Researcher: The target is a DUF971 domain-containing protein from a Chloroflexota bacterium: MSEERPRPVQIAVYRRSRVMRVGWSDEHESEHPWEHLRWNCPCAECQGEMGVPGRLRFTERLTEDQTSMVDAVEVGRYAVQPIWQDGHSTGIYSFDLLRRLCQCPECRSAAATGP

The starting nanobody, numbered sequentially rather than by an antibody scheme, is: QVQLQESGGGLVAAGGSLRLSCAASGNIFGLLTEGWYRQAPGKERELVASITSFGFADYADSVKGRFTISRDNAKNTVYLAMASLKPEDTAVYYCAAPKFDGRRLIRFVDDEYDYWGQGTQVTVSS

Predicted starting complex, target first:
Amino acid sequence: MSEERPRPVQIAVYRRSRVMRVGWSDEHESEHPWEHLRWNCPCAECQGEMGVPGRLRFTERLTEDQTSMVDAVEVGRYAVQPIWQDGHSTGIYSFDLLRRLCQCPECRSAAATGP
Amino acid sequence: QVQLQESGGGLVAAGGSLRLSCAASGNIFGLLTEGWYRQAPGKERELVASITSFGFADYADSVKGRFTISRDNAKNTVYLAMASLKPEDTAVYYCAAPKFDGRRLIRFVDDEYDYWGQGTQVTVSS
């Protein structure tokens, strides 16, 4: 009865639509608009750490360069590291984080009811 | 080695329709994104449409609403349905796909298109 943790089987990054889409081993298809990924960048600069607030807490709007993904690489078989037009590349998005960030209607509804 | 073969081109009157096909053969494991490009005489090659393995499509502004890209993964074939054709759509149409890299899970649309077909001519008479 234990469930295997879903893993990405394909990741496609669409330059015109500005979205990353992930196909998962459990047949879920997740959607990640680039701007949403940038707002949720997990790095210490963006989110803060150890009582120091992150830069995004004080950001009203992201620029086009901050939300333009120019490359992305797989990290250690567990994460994706986007490289953004503004030079930012410090966010390491684990596959678990990506699954939690899915913006499809079903996943958005589930996240709205969580803690 | 991947091989791409276009078909379905021809001569058609303005306002008409054609359906192009791009059949992939060879070692096609990992083809995540395929695109259609066109090149008119004396012009640079331009992207027309692209589609992912999940069926998500993207289009050039000049063809939105008139062209539809689709794929049949069981046949390893990508289609371009062209409607309301105009003389300015006259070009050689090429399909393209990125090179598979078994060390990379991630594919960009418009990135690393290493395989191209030989092209199929589409001519739209005025």

Modeller: Every structure and outcome here is a computer prediction, with nothing measured in a lab.

Researcher: The first variant changes the binder with D58E and Y59D in CDR2 and L105M in CDR3. What do the old residues touch?

Modeller: That is unknown, because the starting design has no reliable placement on the target. The variant ranks about the same and cannot be placed either, so there are no contacts to interpret. The start remains the running best.

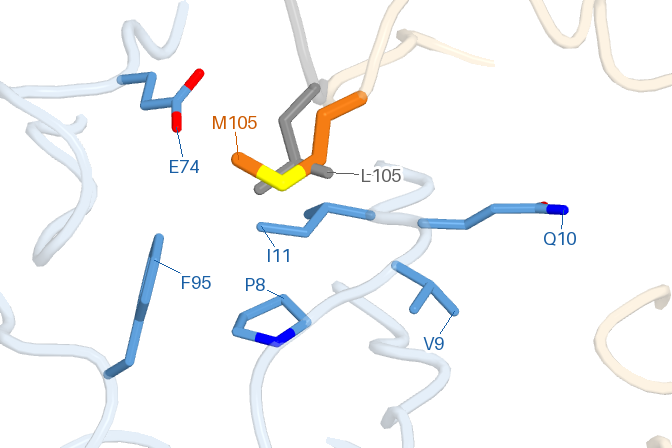
L105M near target P8, Q10, I11 and E74, with the old side chain gray, the new one orange and target residues blue. In every panel, a dashed line is a polar contact in that particular model; some don't hold up in repeat predictions, and the text doesn't count them.

Researcher: What about L32I in CDR1 with R104G and V109I in CDR3, again without known contacts beforehand?

Modeller: This ranks higher and becomes the running best. The binder now settles into a defined position. Its I109 forms backbone-to-backbone hydrogen bonds with target V13 and R15 and rests against target Y14. Binder I32 meets target Q10 and A12, while G104 grazes target E74. The backbone bonds suggest that CDR3 pairs with a target strand, though no single change can take the credit.

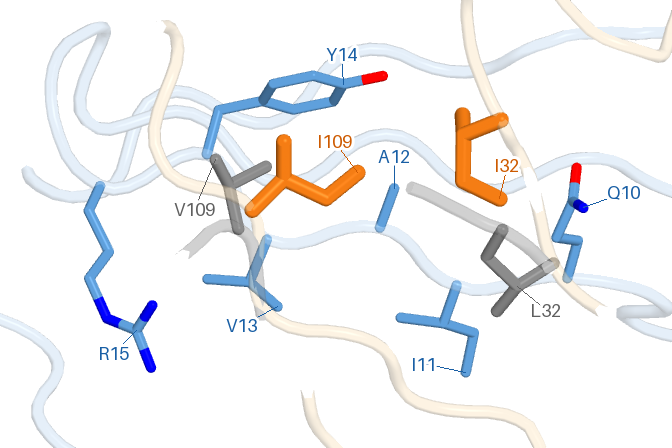
V109I and L32I beside target Q10, A12, V13, Y14 and R15.

Researcher: Next come G30L, F56L, G104D and E112Q. What do they replace?

Modeller: Binder G30 and G104 brush target Q10 and E74 respectively, F56 leans on target E29, and E112 forms a salt bridge with target R16. The variant ranks lower and is dropped. L56 just reaches target R21, and the other three have no lasting contact. Binder S53 and F54 lose target Q10, and D101 loses its salt bridge to target R15. Losing two charge pairs may outweigh some new CDR3 packing.

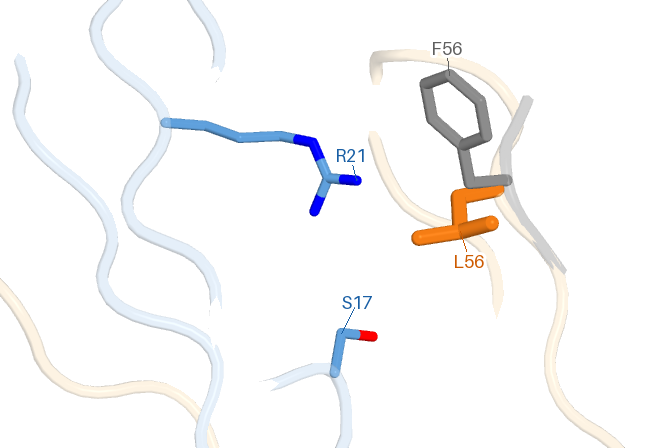
F56L near target S17 and R21, with the old binder laid onto the new pose.

Researcher: How about T33D in CDR1 with T52S, F56S and A57T in CDR2?

Modeller: Beforehand, T33 hydrogen bonds to target Y14, T52 and F56 lie against target E29, and A57 has no stable partner. The combination ranks higher, so all four changes carry forward. D33 keeps the bond to target Y14 and adds packing, S56 hydrogen bonds to target E29, and S52 and T57 make no consistent contact. Binder F54 also gains target A12 and R21. A hydroxyl plausibly suits the target's glutamate better than a phenyl ring does, but that change is not isolated.

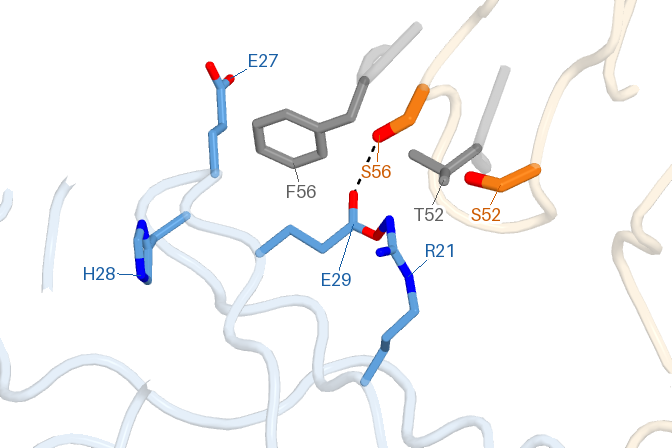
F56S and T52S near target R21, E27, H28 and E29.

Researcher: What does reversing a CDR3 charge with R103D do?

Modeller: R103 only skims target D71, V73 and E74. The ranking is essentially unchanged, and the running best keeps arginine. D103 has no regular contact, while binder L105 trades its backbone hydrogen bond to target E74 for packing on target P8 and Q10. Despite the nearby acids, position 103 seems too peripheral for its charge to matter much.

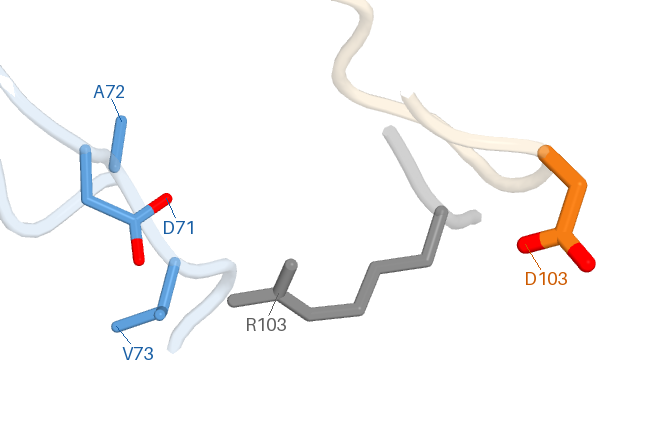
R103D near target D71, A72 and V73.

Researcher: And G104R, D110G and D111E together?

Modeller: G104 grazes target E74, and D110 forms a salt bridge with target R15. Binder D111 sits against target Y14 and R16, hydrogen bonding to target S17 and the backbone from R15 to S17. This variant ranks lower and is set aside. R104 finds no partner, and G110 and E111 only brush target R15 and R16 respectively. Binder D101 also loses its salt bridge to target R15. Disrupting this polar network is the likely cost.

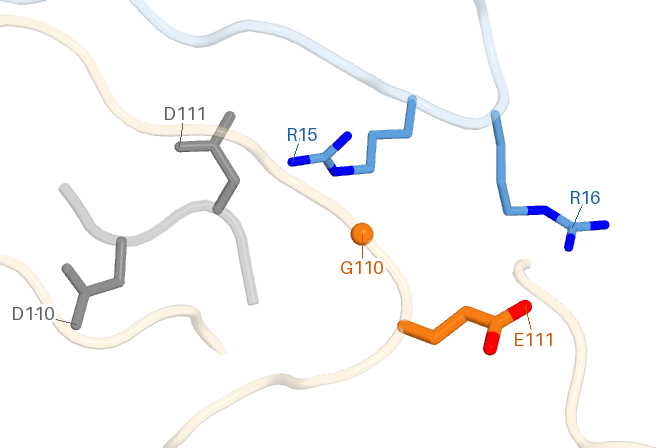
D111E and D110G near target R15 and R16, with the old binder laid onto the new pose.

Researcher: D111I alone replaces that same aspartate, with its bonds to the target's R15 to S17 stretch. How does it fare?

Modeller: It ranks lower, so D111 stays. I111 scarcely reaches target R16, and binder F108 loses target V70. Isoleucine's side chain cannot accept hydrogen bonds, and the longer glutamate also failed to keep them in the previous variant. This spot probably favors both aspartate's polarity and its short reach.

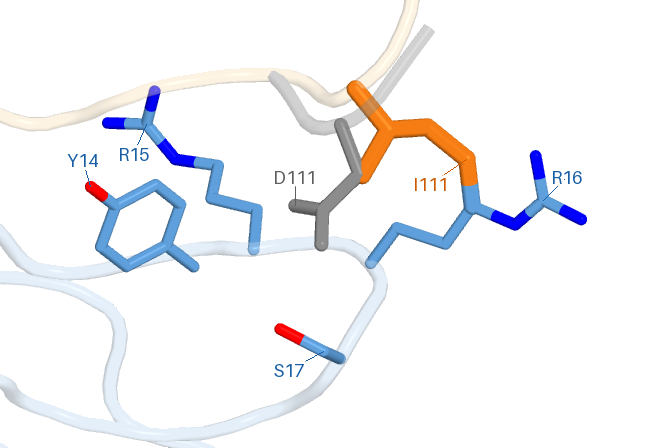
D111I beside target Y14, R15, R16 and S17.

Researcher: What happens with P98V in CDR3, where the proline has no lasting contact with the target?

Modeller: The variant ranks far higher and becomes the running best. V98 has no lasting contact either, but the interface shifts. Binder framework residue L47 meets target R16, S52 hydrogen bonds to target E29, and F54 gains target V9 while leaving A12, R21 and V22. Direct contacts don't explain the gain. Removing proline's backbone constraint may let CDR3, and with it the whole binder, seat differently.

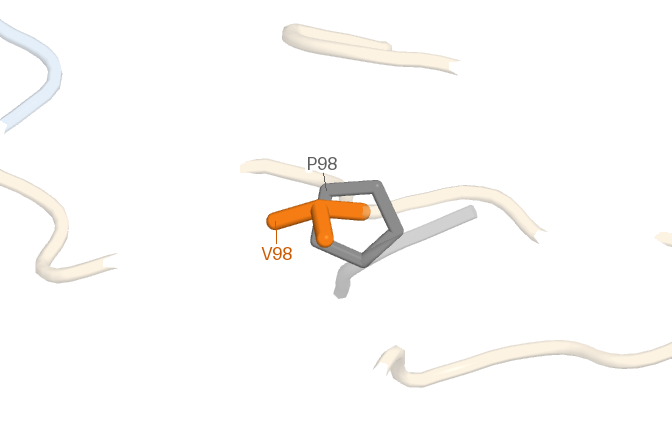
P98V with the old binder laid onto the new pose and no target residue close enough to draw.

Researcher: Binder S56 now lies against target R21 and hydrogen bonds to target E29. What about S56N?

Modeller: That ranks far lower, and serine stays. N56 still bonds to target E29 but no longer packs against R21. Binder L47 loses target R16, and F54 loses target V9. The larger amide may nudge the binder out of position, so keeping a hydrogen bond need not mean keeping the fit.

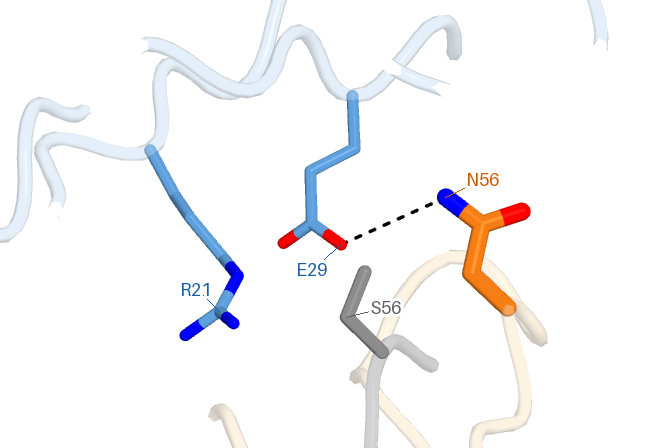
S56N beside target R21 and E29.

Researcher: Now take D33G, S53P, F54V and I109H.

Modeller: D33 bonds to target Y14 and S53 to target Q10. Binder F54 covers target V9, Q10, G23, E27, H28 and E29, while I109 pairs with the backbone of target V13 and R15 and touches Y14. The result ranks far lower and is discarded. It has no dependable placement, perhaps because contacts in all three CDRs are disturbed at once.

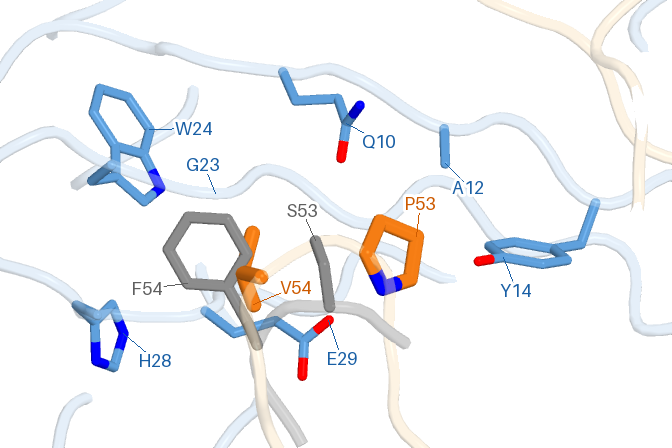
F54V and S53P near target Q10, G23, H28 and E29.

Researcher: F54Y adds a hydroxyl to the ring covering that patch around target V9, Q10 and G23. What follows?

Modeller: It ranks lower, leaving phenylalanine in place. Y54 keeps every packing partner except target V9. The hydroxyl may need room or a polar partner that this patch doesn't offer, shifting the ring.

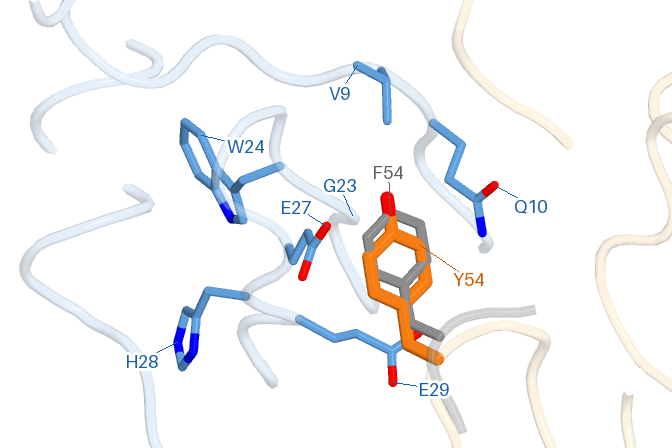
F54Y among target V9, Q10, G23, E27, H28 and E29.

Researcher: What about T57K, I106N and F108I?

Modeller: T57 lightly touches target R21. Binder I106 packs against target I11, A72, V73 and E74, and F108 nestles among target V13, R15, M69, V70, D71 and A72. Together the changes rank far lower, and none is kept. The binder can no longer be placed reliably. Making one hydrophobic anchor polar and shrinking the other is a plausible cause, though their effects cannot be separated from the lysine's.

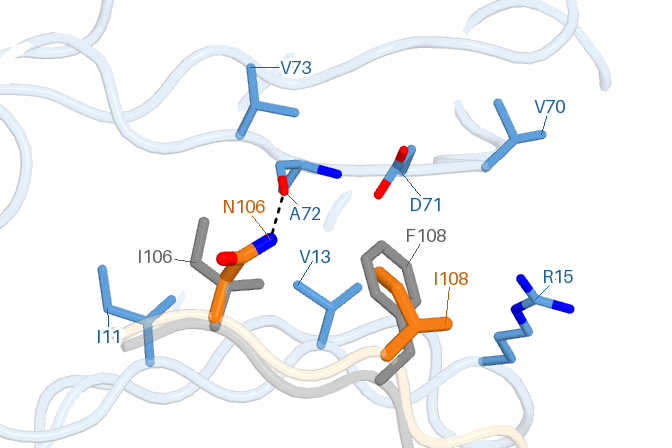
F108I and I106N near target I11, V13, V70, A72 and V73.

Researcher: Another CDR3 variant combines R103K, L105H and F108D.

Modeller: R103 skims target E74, and F108 fills the site just described. Binder L105 contacts target P8, V9, I11 and E74, with its backbone bonding to the last two. This ranks far lower, so the running best holds. K103 brushes target P8 and V9, H105 retains only a hydrogen bond to target E74, and D108 forms a salt bridge with target R15. The new charge pair apparently cannot replace so much nonpolar packing and backbone pairing.

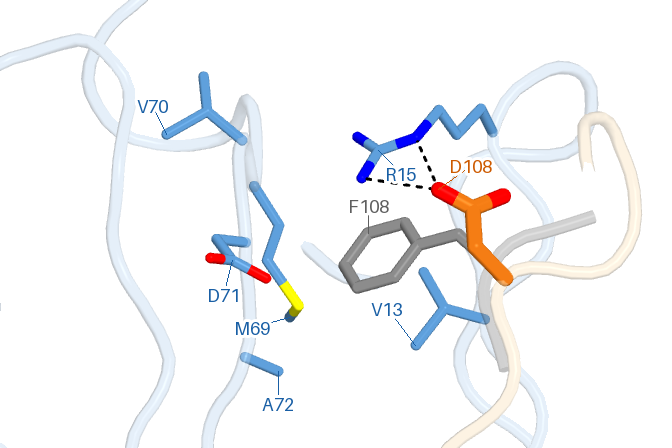
F108D near target V13, R15 and M69 through A72.

Researcher: And F108Y alone, where the phenylalanine lies between target V13, R15 and the M69 to A72 stretch?

Modeller: It ranks far lower and is not kept. Y108 still touches target V13 and R15, and it hydrogen bonds to target D71 and the backbone of A72. However, its packing along that stretch disappears, and binder F54 loses target V9. Satisfying the hydroxyl probably pulls the ring out of a snug position.

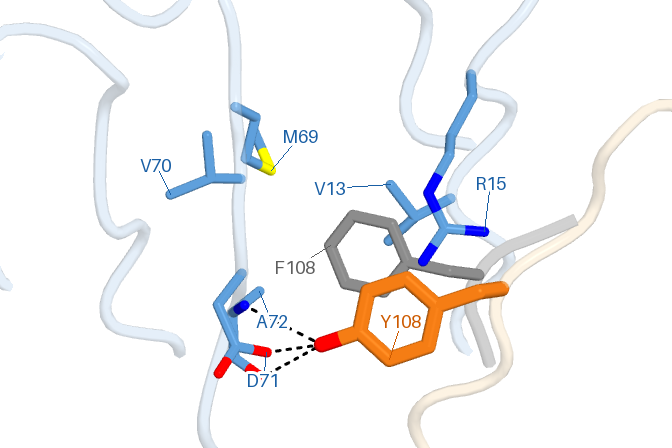
F108Y beside target V13, R15, D71 and A72.

Researcher: How do D33S, F54Y, G104S and I106P fare together?

Modeller: D33 bonds to target Y14, F54 covers the patch around target Q10, G104 grazes target E74, and I106 meets target I11 and A72 through E74. The variant ranks far lower and is dropped. S33 hardly reaches target Y14, Y54 again loses target V9, and S104 has no stable contact. P106 still packs, but neighboring L105 loses target P8, V9 and its backbone bond to target I11. Proline may distort the paired strand, adding to the cost seen with F54Y alone.

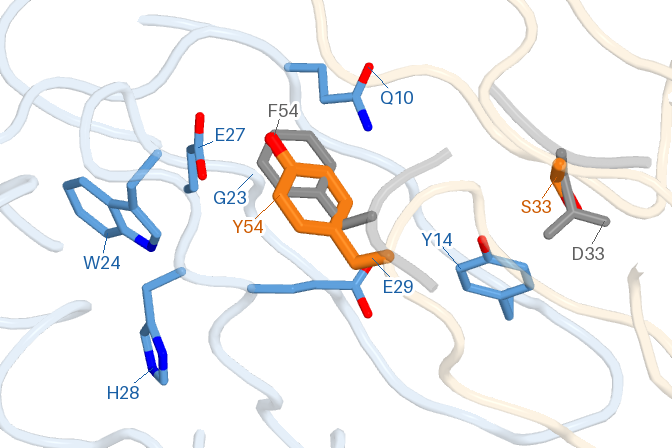
F54Y and D33S near target Q10, Y14, G23 and E29.

Researcher: Consider G55Y, S56D, T57N and I109F.

Modeller: G55 and T57 brush target E29 and R21 respectively, and S56 engages both. Binder I109 rests on target Y14 while pairing with the target's backbone. This set ranks far lower, with no trustworthy placement, and the running best stands. D56 might be repelled by target E29, and the new rings might crowd the interface, but no contacts are available to confirm either idea.

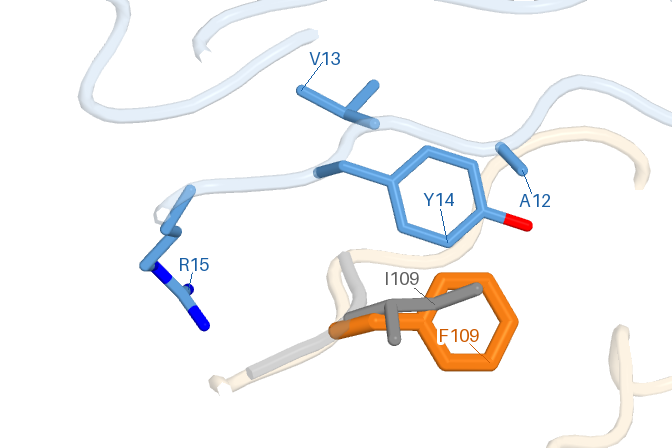
I109F beside target A12, V13, Y14 and R15.

Researcher: What does F108H do in place of the phenyl ring between target V13, R15 and M69 through A72?

Modeller: Histidine ranks lower, so F108 stays. H108 packs against target V13 and D71 and hydrogen bonds to the latter, but loses the other partners. Binder D111 also loses its salt bridge to target R16. As with tyrosine, a new hydrogen bond seems a poor exchange for broad nonpolar contact.

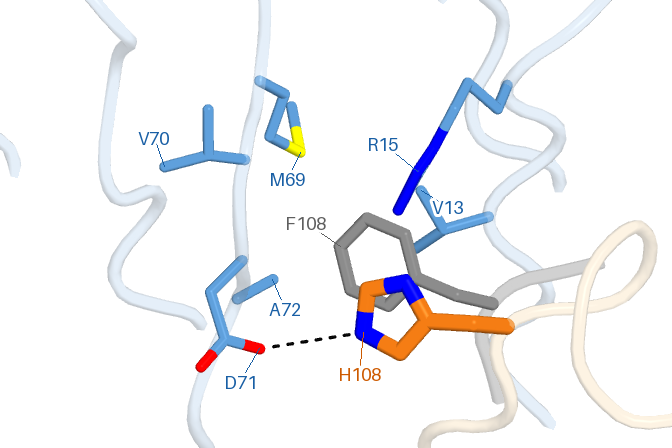
F108H near target V13, R15, V70 and D71.

Researcher: Which design is best overall?

Modeller: It carries L32I, T33D, T52S, F56S, A57T, P98V, R104G and V109I. It ranks far higher than the start, with a confidently predicted interface: QVQLQESGGGLVAAGGSLRLSCAASGNIFGLIDEGWYRQAPGKERELVASISSFGSTDYADSVKGRFTISRDNAKNTVYLAMASLKPEDTAVYYCAAVKFDGRGLIRFIDDEYDYWGQGTQVTVSS

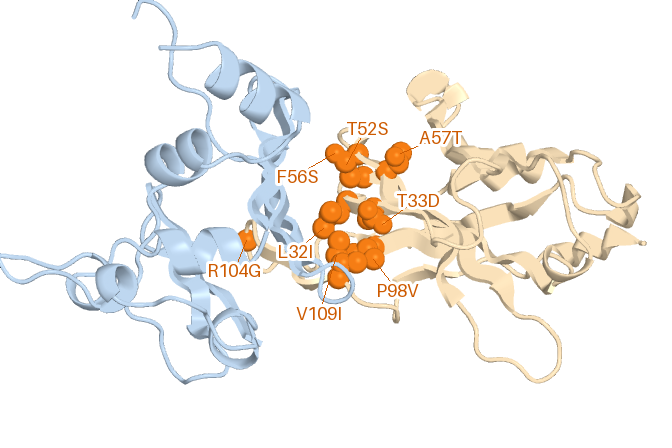
The final complex, with the target pale blue, the binder pale orange and side chains that differ from the start as orange spheres.

Researcher: So what does this target want from a binder?

Modeller: The predictions favor a CDR3 whose backbone, at L105, R107 and I109, pairs with target I11, V13 and R15. Nonpolar side chains at binder positions 105, 106, 108 and 109 pack around that strand, with phenylalanine preferred at 108. Valine is favored over proline at binder position 98, away from the contact surface.

Around this core, the favored design has aspartates at 110, 111 and 58 facing target R15, R16 and R21, and another at 33 bonding to target Y14. Among these, only D111 is supported by a single change. In CDR2, the predictions favor phenylalanine at 54 amid small serines, with S53 bonding to target Q10, and S52 and S56 to target E29.

They disfavor polar groups on the binder's rings at 54 and 108, a larger residue at 56, and a hydrophobic one at 111. Above all, they argue against trading the close packing of binder F108 for an extra hydrogen bond or salt bridge.